# Side-chain replacements in an antibody Fv against a PqqD family protein

The target, a PqqD family protein from Balneolaceae: MLTNIDKKMTPDTIIKRTEKVLASSIGDELVMFDAEAGKYYGLNPVASNIWSLLDEPKSINELCDHLMNKFEITRENCIKEVIEFIPRLESKGLLEVVKNQE

The starting Fv: VH: QVQLVESGGGVVQPGRSLRLSCAASGFTFSTYLMHWVRQAPGKGLEWVAVMRSDGNLTDYVDSVKGRFTISRDNSKNTLYLQMNRLRAEDTAVYYCARTELDVDKYFWELDLSGPKVWGQGTTVTVSS VL: DIQMTQSPSSLSASVGDRVTITCRASQGYPNGRGWYQQKPGKAPKRLIYAASNLESGVPSRFSGSGSGTEFTLTISSVQPEDFVTYYCLQADIFSWTFGGGTKVEIK

Folding the sequences together gives this model.
Amino acid sequence: MLTNIDKKMTPDTIIKRTEKVLASSIGDELVMFDAEAGKYYGLNPVASNIWSLLDEPKSINELCDHLMNKFEITRENCIKEVIEFIPRLESKGLLEVVKNQE
Amino acid sequence: QVQLVESGGGVVQPGRSLRLSCAASGFTFSTYLMHWVRQAPGKGLEWVAVMRSDGNLTDYVDSVKGRFTISRDNSKNTLYLQMNRLRAEDTAVYYCARTELDVDKYFWELDLSGPKVWGQGTTVTVSS
Amino acid sequence: DIQMTQSPSSLSASVGDRVTITCRASQGYPNGRGWYQQKPGKAPKRLIYAASNLESGVPSRFSGSGSGTEFTLTISSVQPEDFVTYYCLQADIFSWTFGGGTKVEIK
Repeated sequence: MLTNIDKKMTPDTIIKRTEKVLASSIGDELVMFDAEAGKYYGLNPVASNIWSLLDEPKSINELCDHLMNKFEITRENCIKEVIEFIPRLESKGLLEVVKNQE
Repeated sequence: QVQLVESGGGVVQPGRSLRLSCAASGFTFSTYLMHWVRQAPGKGLEWVAVMRSDGNLTDYVDSVKGRFTISRDNSKNTLYLQMNRLRAEDTAVYYCARTELDVDKYFWELDLSGPKVWGQGTTVTVSS
Repeated sequence: DIQMTQSPSSLSASVGDRVTITCRASQGYPNGRGWYQQKPGKAPKRLIYAASNLESGVPSRFSGSGSGTEFTLTISSVQPEDFVTYYCLQADIFSWTFGGGTKVEIK
């Protein structure tokens, strides 16, 4: 049993977004308001697409399937970018990694 | 490390002009909204003006509209306040301050709680 | 335009007393609220951000709270260095509205 990899992400890792923010589009970017934290966030175009795709929980592979249809990027580089992005918003309480029971 | 230093204050007669400067260091000045805040002798703090990082949008407290102009030179990391038609009630210590904006590769984050970083202030005295 | 009322304008206290300062904002985001301390001749120092979060290096005797249009700064046991002036702030997106200030004086 591998209990020490809770923060490691693989392409099969499932990501879920919070419902605690209000989001609005300005062009190809999202602006989000977190009333509890008293903060605004502005997401760049790639981050905005990832956020929008997480209207339902998705794996990193599933995110990349959609992103590769929209952007010229290899699967390897897409996975690298998504894995870099997720912790940055997780630290703000805006995304979370969904863990499998057992 | 992060520092704001105001200059250009002095004693002037009513109706005259002054230009204040605020030199910024230790951060990426061009990405921050910048503000002027003033404090009259023995009085409280009053927000005066803001300038957005893009330089295109400004706002002012009503009492200075049409007389004061905020500007910036991102290549010199400097904020300015041009004060025209000065009045005795403009006598104050003038502080520059920045909005707490954090810019990441994927997003920016705006703290809605007011400034953490202030200059030490420059004194403007308007008297006959 | 945000109308801000800070009370009291001054108060007297002894070392060890509990001090409460209140602000009412006519509008604005509840978590766009800050509290500042200002010593004579110095720039203001932020104590509290996002309504209730203590700035790093600020003693735990300071706390912020509030609901609706009202928010408070509490000093649980006033120390000699706390006999200075305090300001509340309500932030909007592009502007700040400060309260009128509260001078805390030694009794």

The site spans the target's strand residues Val31, Phe33 and Gly38 to Leu43, loop residue Asn44, and helical residues including Ala35 to Ala37 and several from Glu81 to Lys92. CDR-H3 supplies most contacts, pairing its backbone with Gly38, Tyr40, Gly42 and Asn44.

Numbering is sequential along each chain. Binder residues are marked VH or VL, and unmarked residues are the target's. All structures and binding effects here are computed, not measured. The starting Fv is the first baseline.

## VH tyrosine 106 to arginine

VH Tyr106 hydrogen-bonds to Glu81, Glu84 and the Asn44 backbone, and packs against Glu84, Phe85 and Arg88. Predicted affinity after the replacement is reduced. No reliable binding geometry emerges, so any explanation is tentative: arginine could suit the glutamates, but gives up the ring and brings positive charge near Arg88.

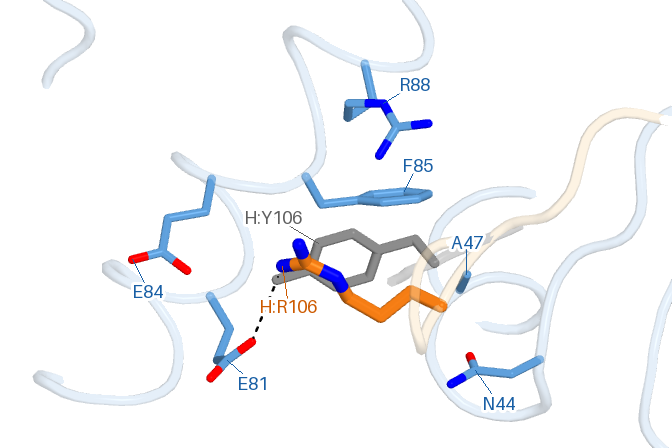
VH tyrosine 106 (gray) to arginine (orange), with target residues in blue, including Glu81, Glu84, Phe85 and Arg88. Only one of the repeated predictions is pictured each time, with dashes for its possible hydrogen bonds; the text follows the consensus of the predictions, so the two can differ.

## VH leucine 112 to isoleucine

VH Leu112 lies against Phe33, Gly38 and Tyr40, with a backbone hydrogen bond to Gly38. In the isoleucine variant, the modelled interaction is greatly strengthened. Those contacts persist, while VH Glu109 gains a hydrogen bond to Tyr41 and VH Asp111 a salt bridge with Lys39. Isoleucine's β-branch favors an extended backbone and may steady the loop along the target strand. This becomes the baseline.

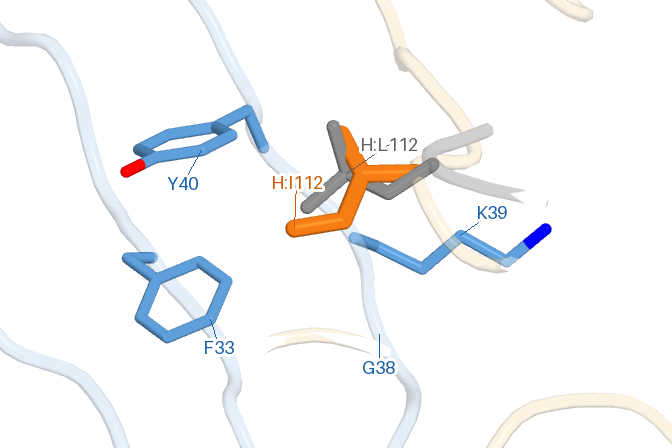
VH leucine 112 to isoleucine, with Phe33, Gly38 and Tyr40.

## VL phenylalanine 94 to leucine

VL Phe94, in CDR-L3, has no lasting contact with the target. The leucine variant's predicted grip is looser than before. Leucine makes no steady contact either, so the contacts leave the loss unexplained.

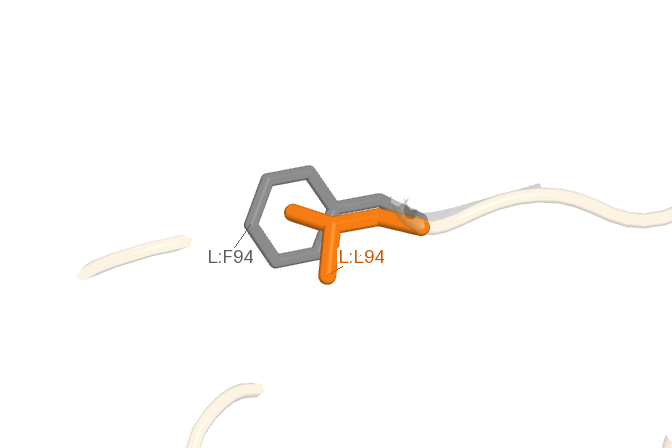
VL phenylalanine 94 to leucine, with the old binder overlaid on the new pose.

## VL alanine 50 to tyrosine

VL Ala50, in CDR-L2, rests against Ala37. Computed affinity after the replacement is sharply reduced. Tyrosine meets Lys39 instead, displacement perhaps explaining why VH Asp111 stops packing there. VH Glu109 also loses its Tyr41 bond and Lys92 packing. The ring seems too large for this spot.

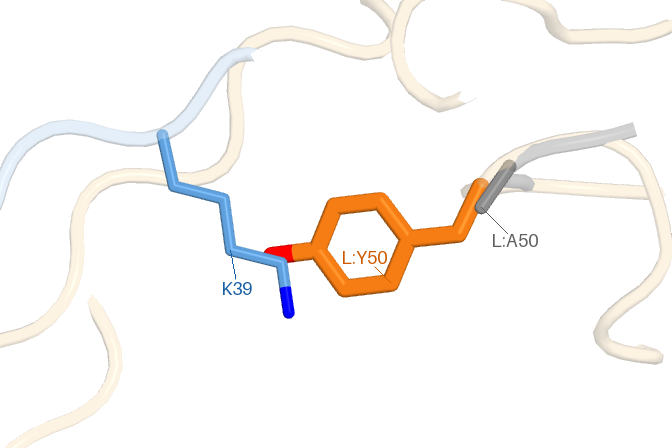
VL alanine 50 to tyrosine beside Lys39, with the old binder overlaid on the new pose.

## VH aspartate 111 to tryptophan

VH Asp111 packs against Lys39 and forms a salt bridge with it. In the tryptophan variant, the predicted interaction is weakened. The packing survives, but the charge pair goes, as do VH Glu109's Tyr41 bond and Lys92 packing. Bulk may unsettle the loop more than new contacts, including a VH Arg52 salt bridge to Glu29, can offset.

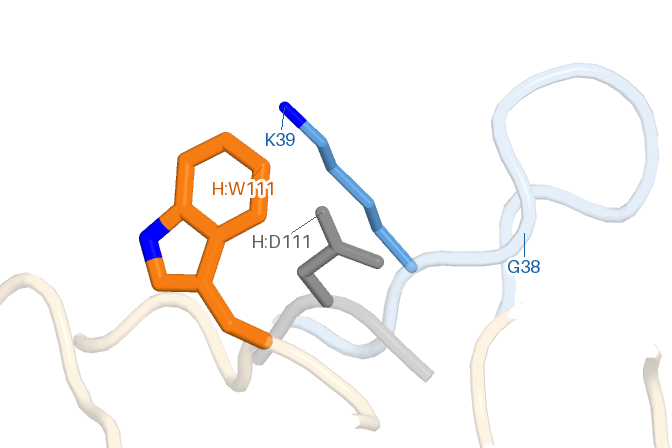
VH aspartate 111 to tryptophan, with Gly38 and Lys39.

## VH isoleucine 112 to arginine

VH Ile112 covers Phe33 and Tyr40 and pairs with the Gly38 backbone. The arginine variant's modelled grip is far looser. Arginine finds no stable partner, the binder shifts, and VH Trp108 stops packing against Val31, Tyr40 and Tyr41. A long, charged side chain probably fits this aromatic patch poorly.

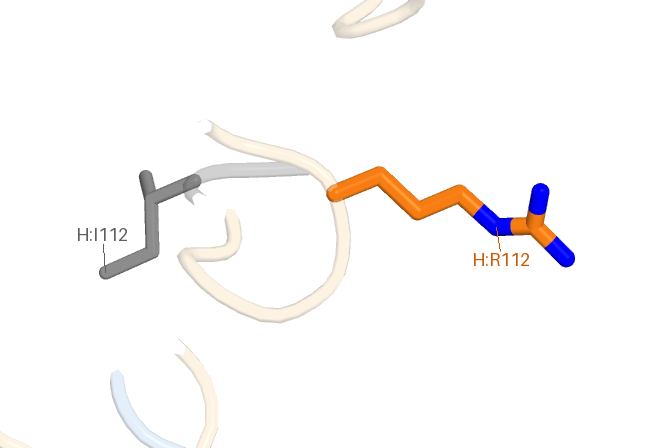
VH isoleucine 112 to arginine, with the old binder overlaid on the new pose.

## VL alanine 50 to valine

The baseline's VL Ala50 sets its methyl group against Ala37. Expected affinity with valine is much reduced. Valine only grazes Ala37 and Gly38, and the same VH Glu109 and VH Asp111 contacts disappear as with tyrosine, although VL Tyr29 reaches Phe33 and Ala35. Even modest extra bulk appears to disturb the fit.

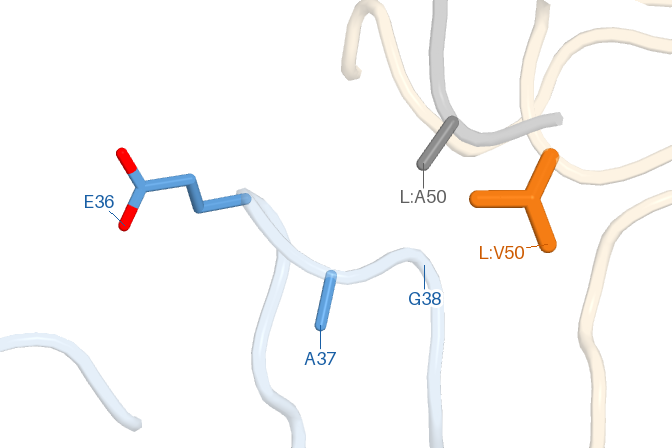
VL alanine 50 to valine, with Glu36, Ala37 and Gly38.

## VH serine 113 to asparagine

VH Ser113 just brushes Gly38. In the asparagine variant, the computed interaction is greatly strengthened. Asparagine packs against Gly38 and hydrogen-bonds to the backbone of Ala37 and Gly38. Its amide likely reaches groups that serine cannot, outweighing the loss of VH Asp111's salt bridge. The baseline now carries VH Ile112 and VH Asn113.

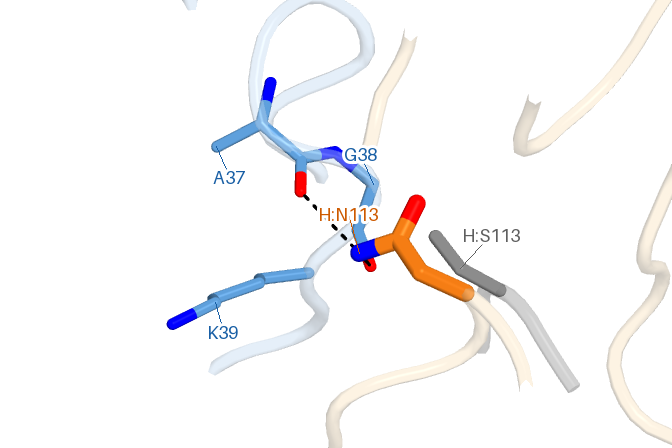
VH serine 113 to asparagine, with Ala37, Gly38 and Lys39.

## VH glutamate 100 to arginine

VH Glu100, early in CDR-H3, makes no persistent target contact. The arginine variant's predicted grip is much looser than before. Arginine makes none either, yet VH Asn113 loses both hydrogen bonds and VH Glu109 its Tyr41 bond, while VL Tyr29 settles against Leu22, Phe33 and Tyr40. The charge reversal may act indirectly, by reshaping the loop.

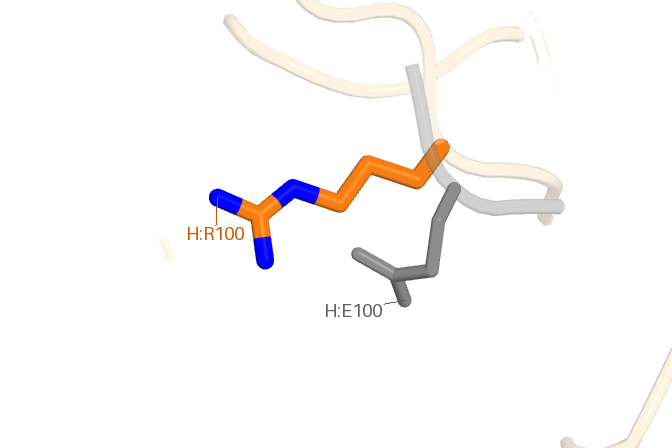
VH glutamate 100 to arginine, with no target residue in view.

## VL asparagine 53 to histidine

VL Asn53, in CDR-L2, lightly touches Glu36 and Ala37. Predicted affinity after the replacement is essentially unchanged. Histidine packs against Glu36 and VH Asp111 regains its salt bridge, but these additions apparently count for little. The baseline keeps asparagine.

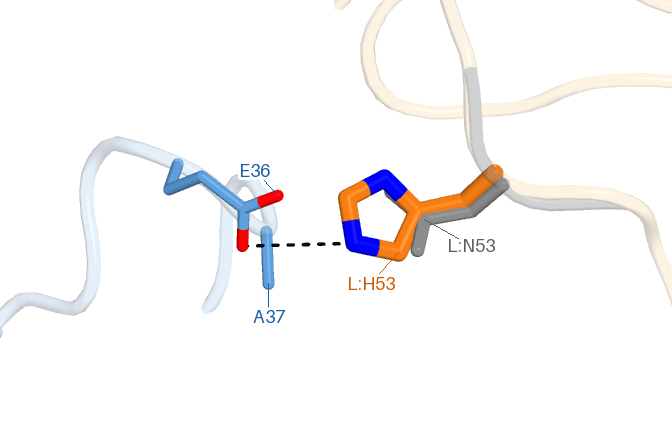
VL asparagine 53 to histidine, with Glu36 and Ala37.

## VH asparagine 113 to isoleucine

VH Asn113 bonds to the Ala37 and Gly38 backbone and packs against Gly38. In the isoleucine variant, the modelled interaction is weakened. Isoleucine makes no lasting contact, probably because it has no polar group to offer. The VH Glu109 bond to Tyr41 and VL Ala50 packing also go, and new contacts with Glu29 and Lys39 do not compensate.

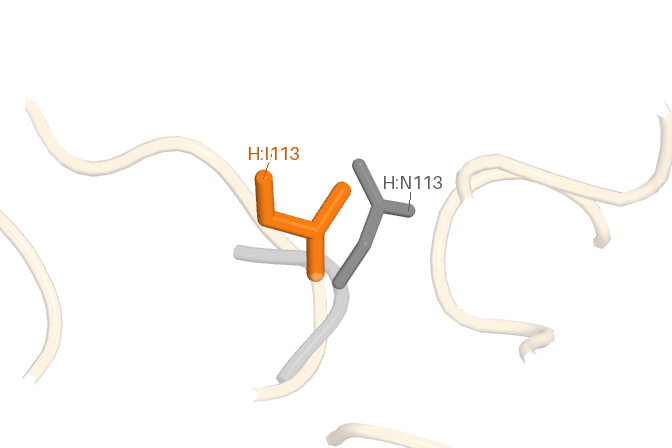
VH asparagine 113 to isoleucine, with the old binder overlaid on the new pose.

## VH asparagine 113 to threonine

The baseline again offers the VH Asn113 amide to Ala37 and Gly38. The threonine variant's expected grip is far looser. Threonine holds no steady contact, and neighboring VH Ile112 loses its Phe33 packing and Gly38 bond. Polarity alone seems insufficient: the hydroxyl, like serine's, may fall short.

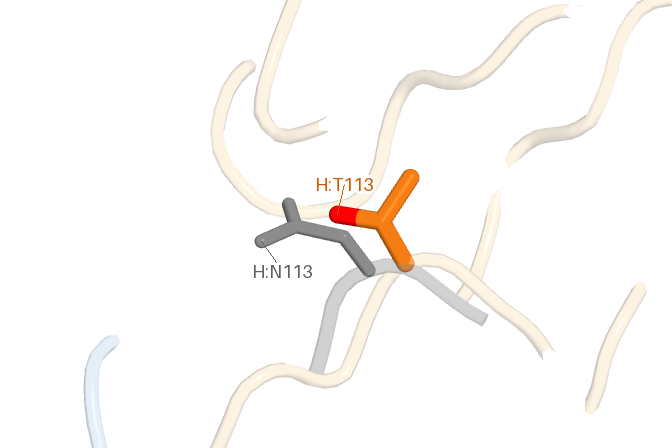
VH asparagine 113 to threonine, with the old binder overlaid on the new pose.

## VL asparagine 53 to aspartate

VL Asn53 makes only glancing contact with Glu36 and Ala37. Computed affinity after the replacement is improved. Aspartate has no steady target contact, VL Asn31 gains packing against Ala35, and VH Asn113 keeps its hydrogen bonds but stops packing against Gly38. These changes do not clearly explain the gain. VL Asp53 joins the baseline.

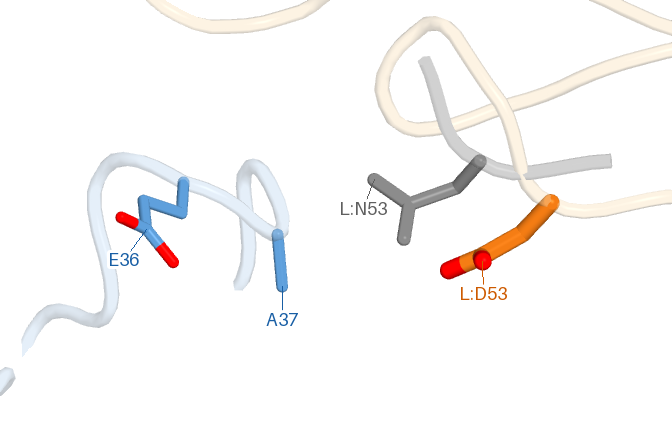
VL asparagine 53 to aspartate, with Glu36 and Ala37.

## VH asparagine 113 to histidine

VH Asn113 now engages the target solely through its bonds to Ala37 and Gly38. In the histidine variant, the predicted interaction is greatly weakened. Histidine keeps no stable contact, VH Glu109 loses its Tyr41 bond and Lys92 packing, and VH Asp111 leaves Lys39. The ring can donate hydrogen bonds, but presumably lacks the amide's geometry.

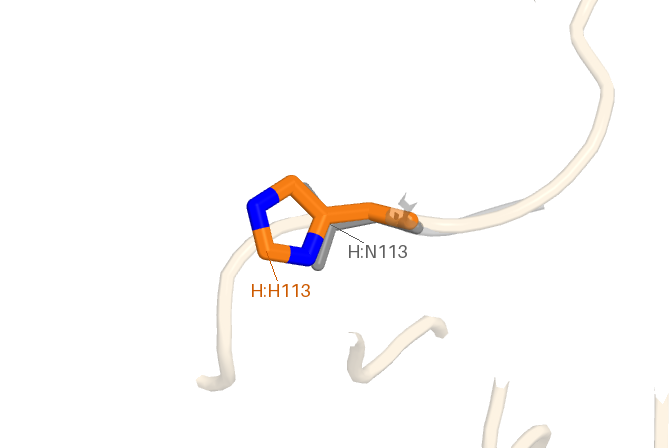
VH asparagine 113 to histidine, with the old binder overlaid on the new pose.

## VL alanine 50 to lysine

VL Ala50 still sits against Ala37. The lysine variant's modelled grip is much looser than before. Lysine finds no steady partner despite the nearby Glu36, and the hydrogen bonds from VH Asn113 and from VH Glu109 to Tyr41 vanish. As with tyrosine and valine, size is the likely problem.

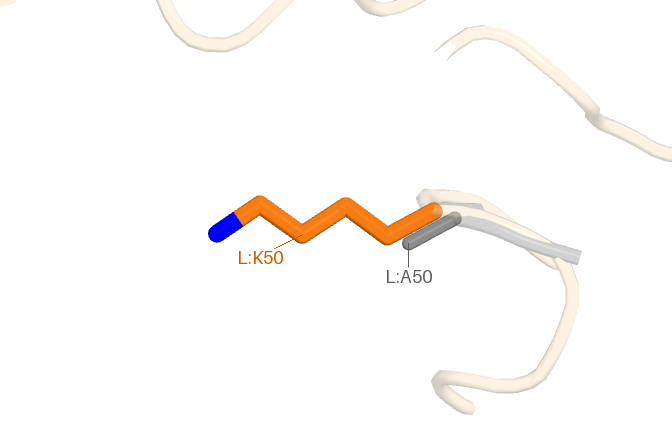
VL alanine 50 to lysine, with the old binder overlaid on the new pose.

## VH isoleucine 112 to leucine

VH Ile112 contacts Phe33, Gly38 and Tyr40, and this replacement restores the starting residue. Predicted affinity afterward is reduced. Leucine keeps the same contacts and VH Asp111 recovers its salt bridge, but VH Trp108 loses Val31 and VL Asn31 loses Ala35. This again suggests that isoleucine's branching helps position the surrounding loop.

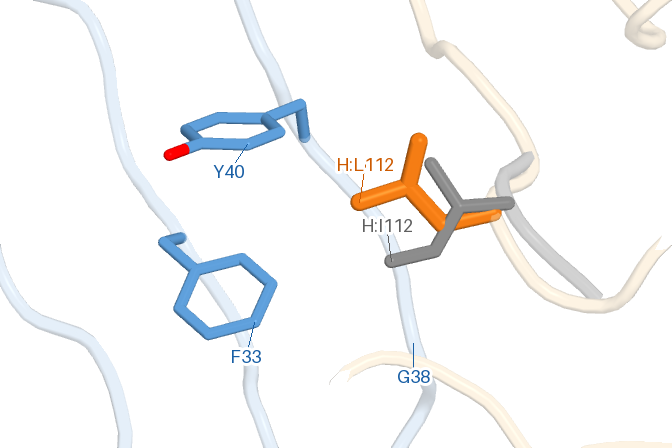
VH isoleucine 112 to leucine, with Phe33, Gly38 and Tyr40.

## The resulting design

The best candidate combines VH Ile112, VH Asn113 and VL Asp53. Its interface is modelled with confidence, and its predicted binding is far stronger than the starting Fv's.

Its sequence: VH: QVQLVESGGGVVQPGRSLRLSCAASGFTFSTYLMHWVRQAPGKGLEWVAVMRSDGNLTDYVDSVKGRFTISRDNSKNTLYLQMNRLRAEDTAVYYCARTELDVDKYFWELDINGPKVWGQGTTVTVSS VL: DIQMTQSPSSLSASVGDRVTITCRASQGYPNGRGWYQQKPGKAPKRLIYAASDLESGVPSRFSGSGSGTEFTLTISSVQPEDFVTYYCLQADIFSWTFGGGTKVEIK

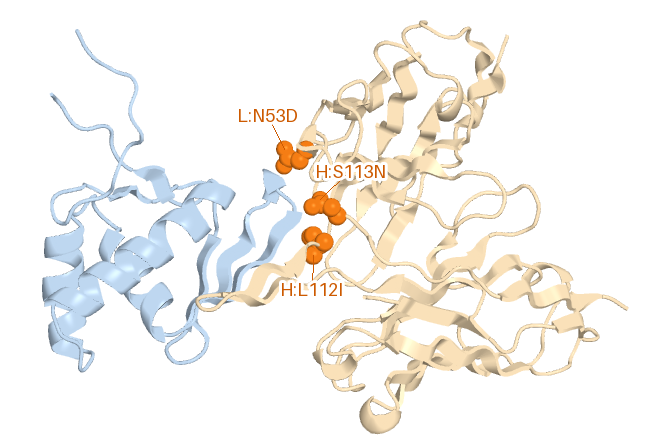
The final complex, with the target pale blue, the binder pale orange and the replaced side chains as orange spheres.

## What this target wants from a binder

The predictions favor a CDR-H3 that pairs its backbone with the target strand. Aromatic VH Tyr106, VH Phe107 and VH Trp108 pack against the helix and strand, though only the first was varied. Around them, VH Asp104 pairs with Arg88, VH Lys105 with Glu81 and Glu84, and VH Glu109 with Lys39 and Lys92.

Of the side chains tried, the predictions prefer branched, hydrophobic isoleucine at VH 112 against Phe33 and Tyr40, asparagine's amide at VH 113 for the Ala37 and Gly38 backbone, and small alanine at VL 50. They also favor VL Asp53, VH Glu100 and VL Phe94, none of which steadily touches the target.

They argue against extra bulk at VL 50 or VH 111, and against arginine at VH 100, 106 or 112. Every candidate that loses the VH Glu109 bond to Tyr41 is predicted to bind more weakly, whereas the VH Asp111 salt bridge comes and goes without tracking the outcome. A new contact seems to offer little if it disturbs the way CDR-H3 lies along the strand.